# Editing a minibinder against a bacterial multicopper oxidase domain-containing protein

The binder covered a largely nonpolar patch of loops and strands on a bacterial multicopper oxidase domain-containing protein. It began as a 68-residue design with three helices.

Target: MLAYADLAPVDALALPPRAPDRELDVTLQMIDGGRRWYINGAGYGDNDPLDVRAGERVRLNLRNETMMFHPMHLHGHTFALAGRAGSGIRKDTVNVLPMQSLPVDVEAVNPGQWLLHCHNAYHHELGMMTVFSYLV

Starting binder: QPLFENGLDEERMKEFAEEMREFIEEEPNEEIAEEAKRFLEELTKVFKKNGGKMTKKEFLEFVEDFQQ

Predicted starting complex, target first:
């Protein structure tokens, strides 16, 4: 969208390299032969939220322990690939390859409660969803 | 989890390919579906070139190379 790009300069499209203020693990798991799909050892409703504070740069260490693609979508925010593989390019969905470890950075600039989930309907309906949650 | 610790043999590769085809058929995002299809095609070529098996290390190296 040209109008959006005019309002979002290069700094809004890329994150400069710097150390995160907070690192959180996001481990993606297949349970029971694919009957359930978990984040961090439990399904949605039972897993712990990803707690952040406004103003933080948060590193999400995405670890796909499954043999499936997981396109991970975060509501209300964008990811930037981190480390050597990252150029700071921002996306709201990142595909995590089978058995891939993929660190991403998020600027915590939108206080609230937001879903992080696999964009595949089967996976998030079967539990691959959690909350990106701002501490007060 | 021992499911992948022994790498891929013919049986596990067959199971993986079947699951990947189901993912591809059901994935509404065409770009992601095409990436998964290319992933499966390239993995199949490497698997056959390796004589019908891959260690966990070889698979992880494939994934790194694929992403480039």
């Amino acid at each position: 969208m040209l109008a959006y790009a005019d309002l979002a300069p290069v700094d809004a499209l890329a994150l400069p390299p710097r150390a995160p203020d907070r690192e959180l693990d996001v481990t993606l798991q297949m349970i029971d032969g694919g009957r359930r799909w978990y984040i961090n050892g439990a399904g949605y409703g039972d897993n712990d939220p990803l707690d952040v504070r406004a103003g933080e740069r948060v590193r999400l260490n995405l670890r796909n322990e499954t043999m499936m693609f997981h396109p991970m979508h975060l509501h209300g925010h964008t990811f930037a690939l981190a480390g050597r593989a990252g150029s700071g390019i921002r996306k709201d969905t990142v595909n995590v390859l089978p058995m891939q470890s993929l660190p991403v950075d998020v600027e915590a600039v939108n206080p609230g409660q937001w879903l992080l989930h696999c964009h595949n309907a089967y996976h998030h309906e079967l539990g691959m969803m959690t909350v990106f949650s701002y501490l007060v | 989890q021992p499911l992948f610790e022994n790498g891929l043999d013919e049986e596990r590769m067959k199971e993986f390919a079947e699951e990947m085809r189901e993912f591809i058929e059901e994935e509404p995002n065409e770009e992601i579906a095409e990436e998964a299809k290319r992933f499966l095609e390239e993995l199949t070529k490497v698997f056959k070139k390796n004589g019908g098996k891959m260690t966990k290390k070889e698979f992880l190296e494939f994934v790194e190379d694929f992403q480039q």

Target Met67, Met68, Phe69, Pro71, Leu97, Pro98 and Met99 formed the nonpolar surface, with polar Asn95 and Gln100 alongside. All structures and binding effects here were computed, not measured. Each step edited the template, meaning the best binder so far.

## Step 1: L3V and E19Q

Binder Leu3, in the opening loop, had no regular target contact, while Glu19 in helix 1 lay against target Met68. With these edits, the binder was predicted to track the template closely. Val3 stayed free and Gln19 only grazed target Met67 and Met68, suggesting that the charge at 19 mattered little. Neither edit was kept.

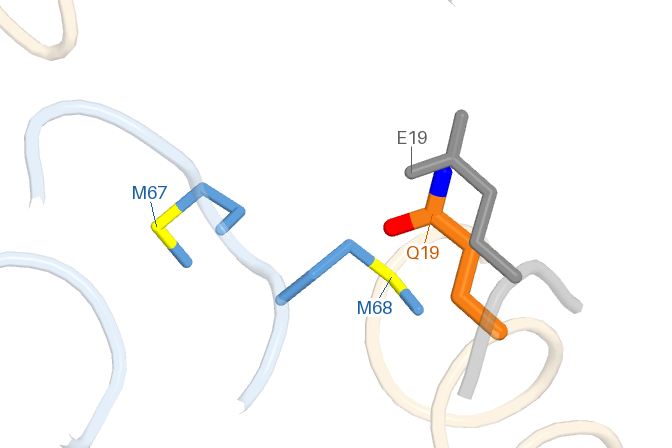
E19Q beside target Met67 and Met68, with the old side chain gray, the new one orange and target residues blue. Each close-up shows one of several predicted models, with close polar atoms joined by dashes; the text counts only contacts that most of the models share.

## Step 2: E27K and F66W

Binder loop residue Glu27 brushed target Pro71, and Phe66 in helix 3 rested on target Leu97. Predicted affinity fell, and both edits were dropped. The variant could not be placed reliably on the target, so contacts could not show whether the charge reversal or the larger ring was responsible.

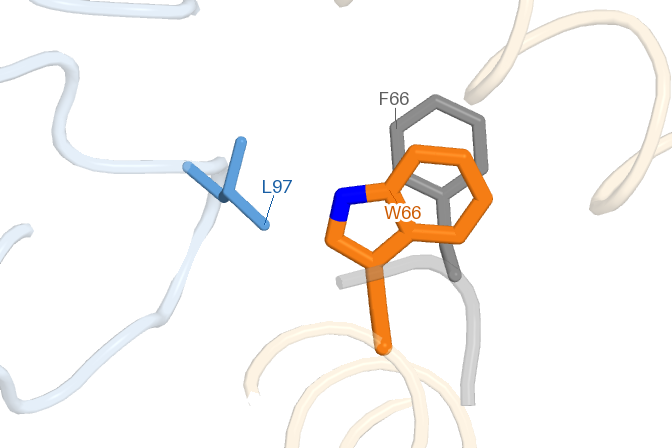
F66W with target Leu97.

## Step 3: L3E and E19F

These edits revisited the binder's free Leu3 and its Glu19, which met target Met68. In the model, the variant seemed to bind about as strongly as the template. Glu3 reached target Met30 and Phe19 leaned on Met68, but the added nonpolar surface apparently offered little. The template stood.

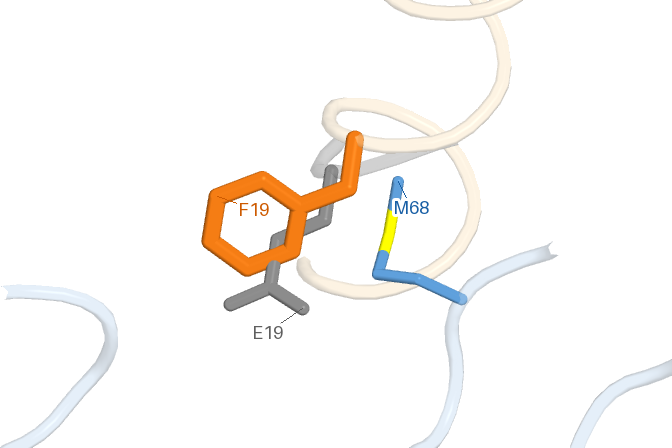
E19F with target Met68.

## Step 4: A36V and Q67R

Binder Ala36 in helix 2 touched target Phe69, and Gln67 near the C-terminus hydrogen-bonded to target Gln100. The variant was a keeper, predicted to bind better. Val36 offered Phe69 more nonpolar surface, while the longer Arg67 switched to a hydrogen bond with the backbone of target Asn95 and lay along Leu97. Either could have helped.

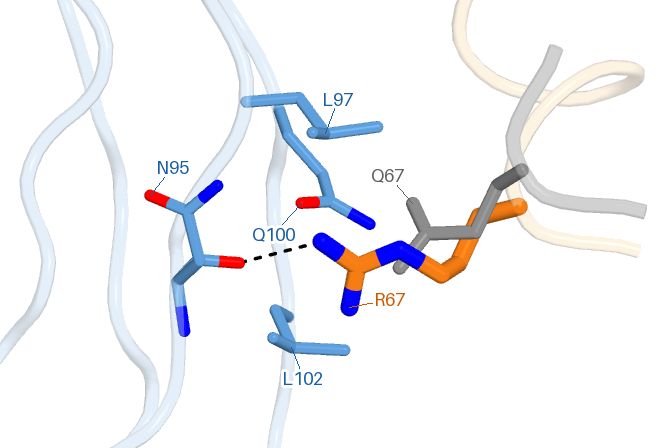
Q67R with target Asn95, Leu97, Gln100 and Leu102.

## Step 5: L3P and E30P

Neither binder Leu3 nor Glu30, early in helix 2, held a lasting target contact. Predicted affinity improved, and both edits entered the template. The prolines also stayed off the target, although binder Arg67 gained a backbone hydrogen bond with target Arg84. Proline restricts backbone motion, so stiffening was a possible explanation.

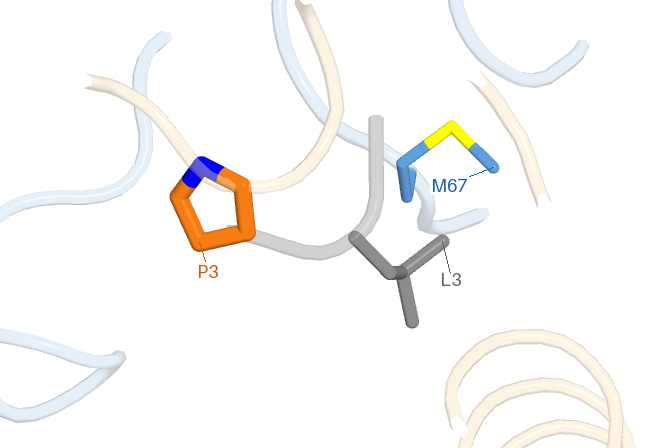
L3P near target Met67.

## Step 6: V36A and L60M

Binder Val36 sat against target Phe69, and Leu60 in helix 3 against target Met99. With this pair, the binder was expected to underperform the template, which was retained. Ala36 still reached Phe69 with less surface, and Met60 only skimmed Met99. Binder Leu20's predecessor, Met20, also lost target Met68. Looser nonpolar packing may have been the cost.

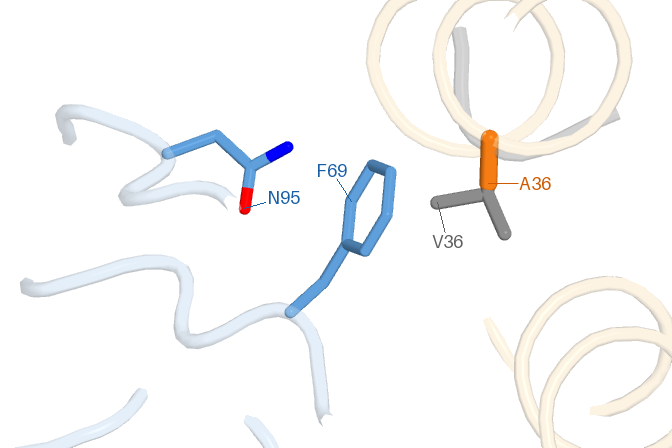
V36A with target Phe69 and Asn95.

## Step 7: F16W and M20L

In helix 1, binder Phe16 touched target Met67 and Pro98, and Met20 touched target Met68 and Phe69. Modelled affinity rose, and both edits were carried forward. Trp16 preserved the ring's contacts and added a hydrogen bond to the Met67 backbone, which phenylalanine's side chain cannot donate. Leu20 kept the same partners with less flexibility. Both changes plausibly contributed.

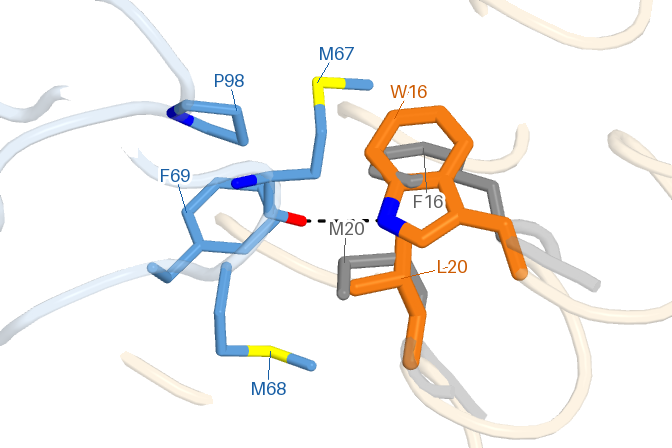
F16W and M20L with target Met67, Met68, Phe69 and Pro98.

## Step 8: E22R and L43V

Binder Glu22 in helix 1 and Leu43 in helix 2 had no persistent target partners. The variant appeared, by prediction, to bind more strongly and became the template. Neither new residue engaged the target, and binder Trp16 lost target Pro98, so the contacts did not explain the gain.

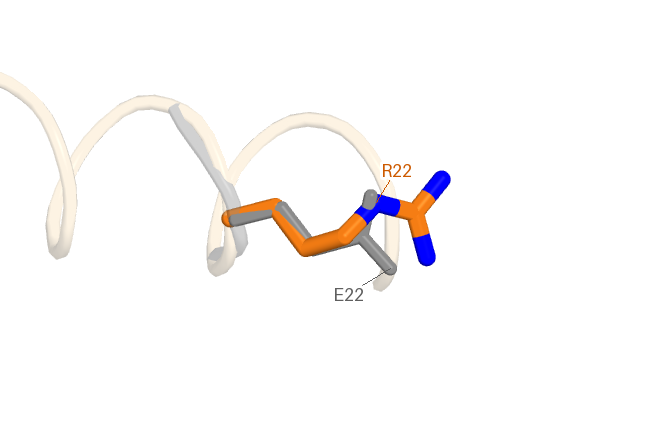
E22R, with no target residue close enough to draw.

## Step 9: L20F and E26D

Binder Leu20 lay against target Met68 and Phe69, while Glu26, late in helix 1, grazed target Tyr122. This variant was dropped for weaker predicted binding. Both replacements kept their partners. The rigid Phe20 ring may have fitted less well, or aspartate, a poorer helix former, may have unsettled the helix.

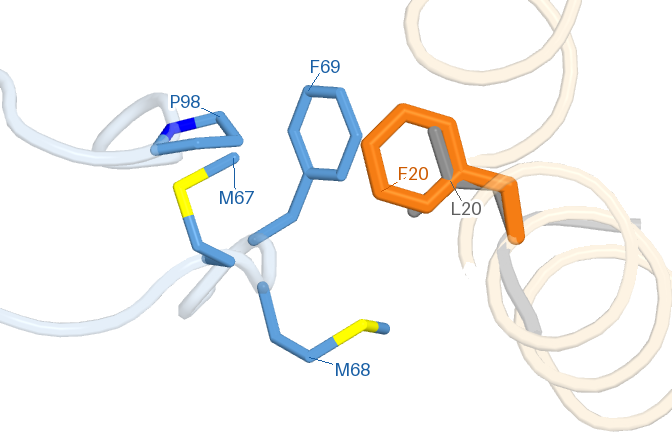
L20F with target Met67, Met68, Phe69 and Pro98.

## Step 10: F39V and L60F

Binder Phe39 in helix 2 spanned target Phe69 and Pro98, and Leu60 met target Met99. Predicted affinity was severely compromised, and the pair was discarded. Val39 no longer reached Pro98, and Phe60 hardly touched Met99. Removing the large ring at 39 probably left a gap, though its effect was not isolated.

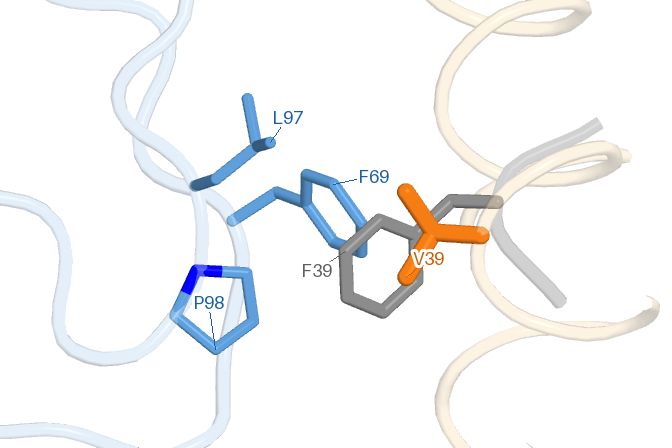
F39V with target Phe69, Leu97 and Pro98.

## Step 11: W16F and R67Q

Binder Trp16 and Arg67 hydrogen-bonded to the backbone of target Met67 and Asn95, respectively. With both returned to their starting identities, the binder was predicted to fall far below the template, which stayed. Phe16 kept only nonpolar contact with Met67, and Gln67 went back to target Gln100. Losing the backbone bonds was a likely cause, but their shares could not be separated.

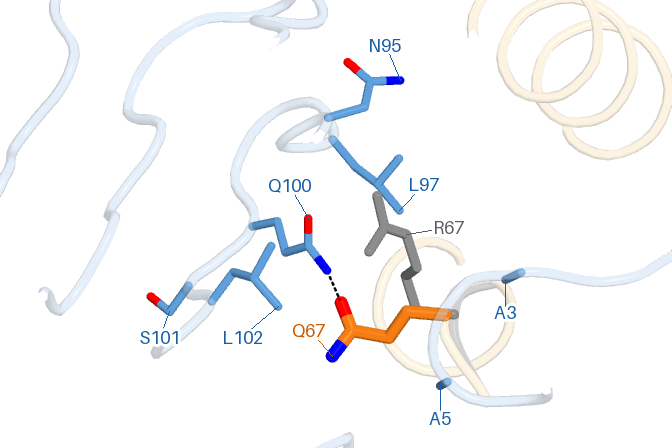
R67Q with target residues including Asn95, Leu97 and Gln100.

## Step 12: F4W and F23M

Binder loop residue Phe4 touched target Met67 and Met99, while Phe23 in helix 1 covered target Met68, Phe69, Pro71 and Asn120. Computed affinity was neither raised nor lowered, so neither edit was adopted. Trp4 kept only Met67, and Met23 kept Met68 and Phe69. New contacts from binder Trp16, Glu19 and Glu27 may have offset the losses.

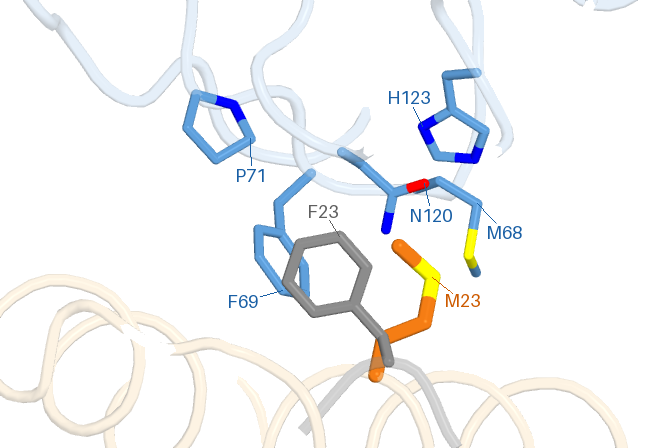
F23M with target Met68, Phe69, Pro71, Asn120 and His123.

## Step 13: F4L and F39L

Binder Phe4 bridged target Met67 and Met99, and Phe39 bridged target Phe69 and Pro98. The variant seemed to bind far less strongly in the model and was set aside. Leu4 lost Met99, as did binder Phe59, while Leu39 kept its partners. Together with step 10, this suggested that 39 needed aromatic bulk, although F4L could also have hurt.

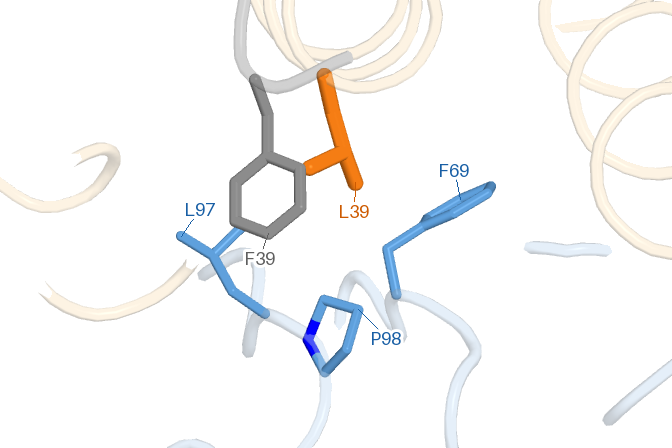
F39L with target Phe69, Leu97 and Pro98.

## Step 14: P3G and E26Y

Binder Pro3 had no stable target contact, and Glu26 brushed target Tyr122. The prediction was no gain and no loss, leaving the template unchanged. Neither new residue engaged the target, though binder Gln1 reached target Met30 and Met67. Tolerance of flexible glycine hinted that any stiffening benefit in step 5 came more from Pro30.

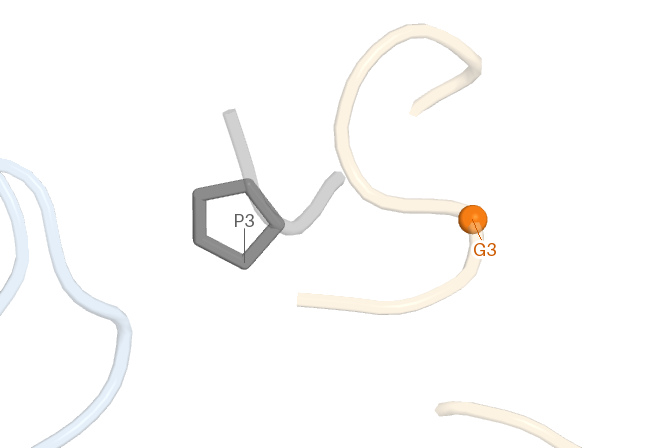
P3G, with the old binder laid onto the new pose and no target residue close enough to draw.

## Step 15: F23H and E64A

Binder Phe23 contacted target Met68, Phe69, Pro71 and Asn120, whereas Glu64 in helix 3 had no regular partner. Predicted affinity improved, and both edits were kept. His23 retained Met68 and Phe69, and neighbouring contacts shifted much as they had without benefit in step 12, leaving the gain unexplained. Ala64 stayed off the target but may have steadied its helix.

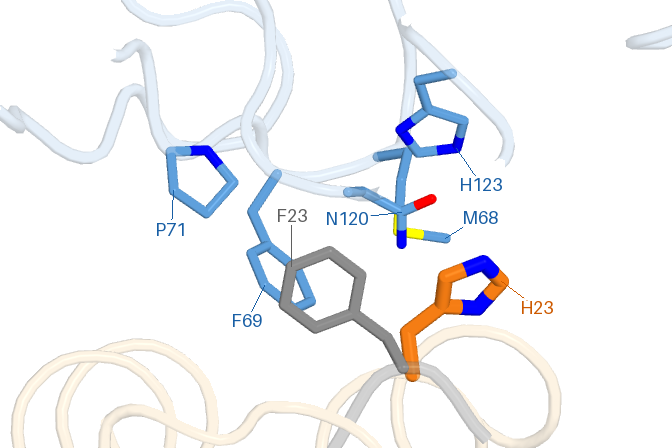
F23H with target Met68, Phe69, Pro71, Asn120 and His123.

## Step 16: I24R and L60Q

Binder Ile24 in helix 1 grazed target Phe69, and Leu60 rested on target Met99. With these edits, modelled binding stayed close to the template's, and neither was taken up. Arg24 and Gln60 touched the same partners only lightly. This tolerance at 60 pointed toward positions 36 and 39 as the likelier sources of the losses in steps 6 and 10.

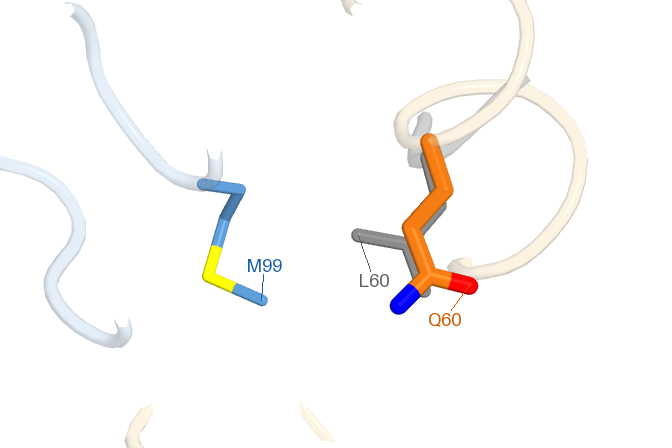
L60Q with target Met99.

## The resulting design

The best design came from step 15 and was predicted to bind far better than the start, with a confidently modelled interface. It carried L3P, F16W, M20L, E22R, F23H, E30P, A36V, L43V, E64A and Q67R.

Final binder: QPPFENGLDEERMKEWAEELRRHIEEEPNPEIAEEVKRFLEEVTKVFKKNGGKMTKKEFLEFVADFRQ

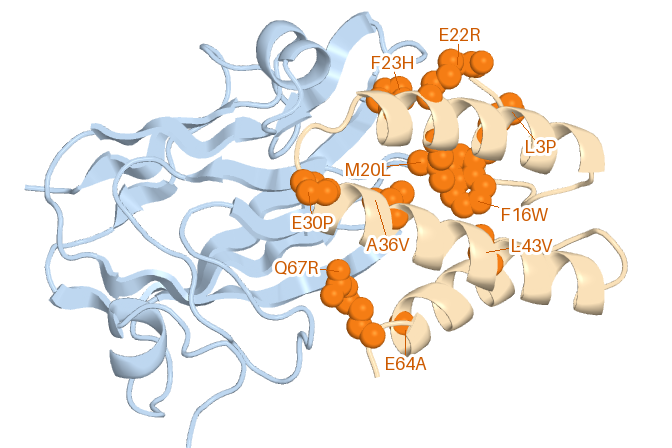
The final complex, with the target pale blue, the binder pale orange and side chains that differ from the start as orange spheres.

## What this target wants

The predictions favored close nonpolar coverage. Binder Leu20, His23, Ile32 and Val36 surrounded target Phe69, Phe39 and Phe66 covered target Leu97, and Phe4 and Phe59 met target Met67 and Met99. The preferred side chains were a large aromatic at 39, compact aliphatics at 20 and 36, and tryptophan at 16, which could also bond to the target backbone. Binder Glu35 supplied a hydrogen bond to target Asn95. Arginine was favored at 67, although its contacts did not persist in the final model.

Binder positions 3, 19 and 24 appeared tolerant, as did 60 toward glutamine. The predictions argued most strongly against shrinking Phe39 or reverting Trp16 and Arg67 together, and more moderately against V36A, L20F and F66W. Because every edit had a partner, each single-position preference remained an inference.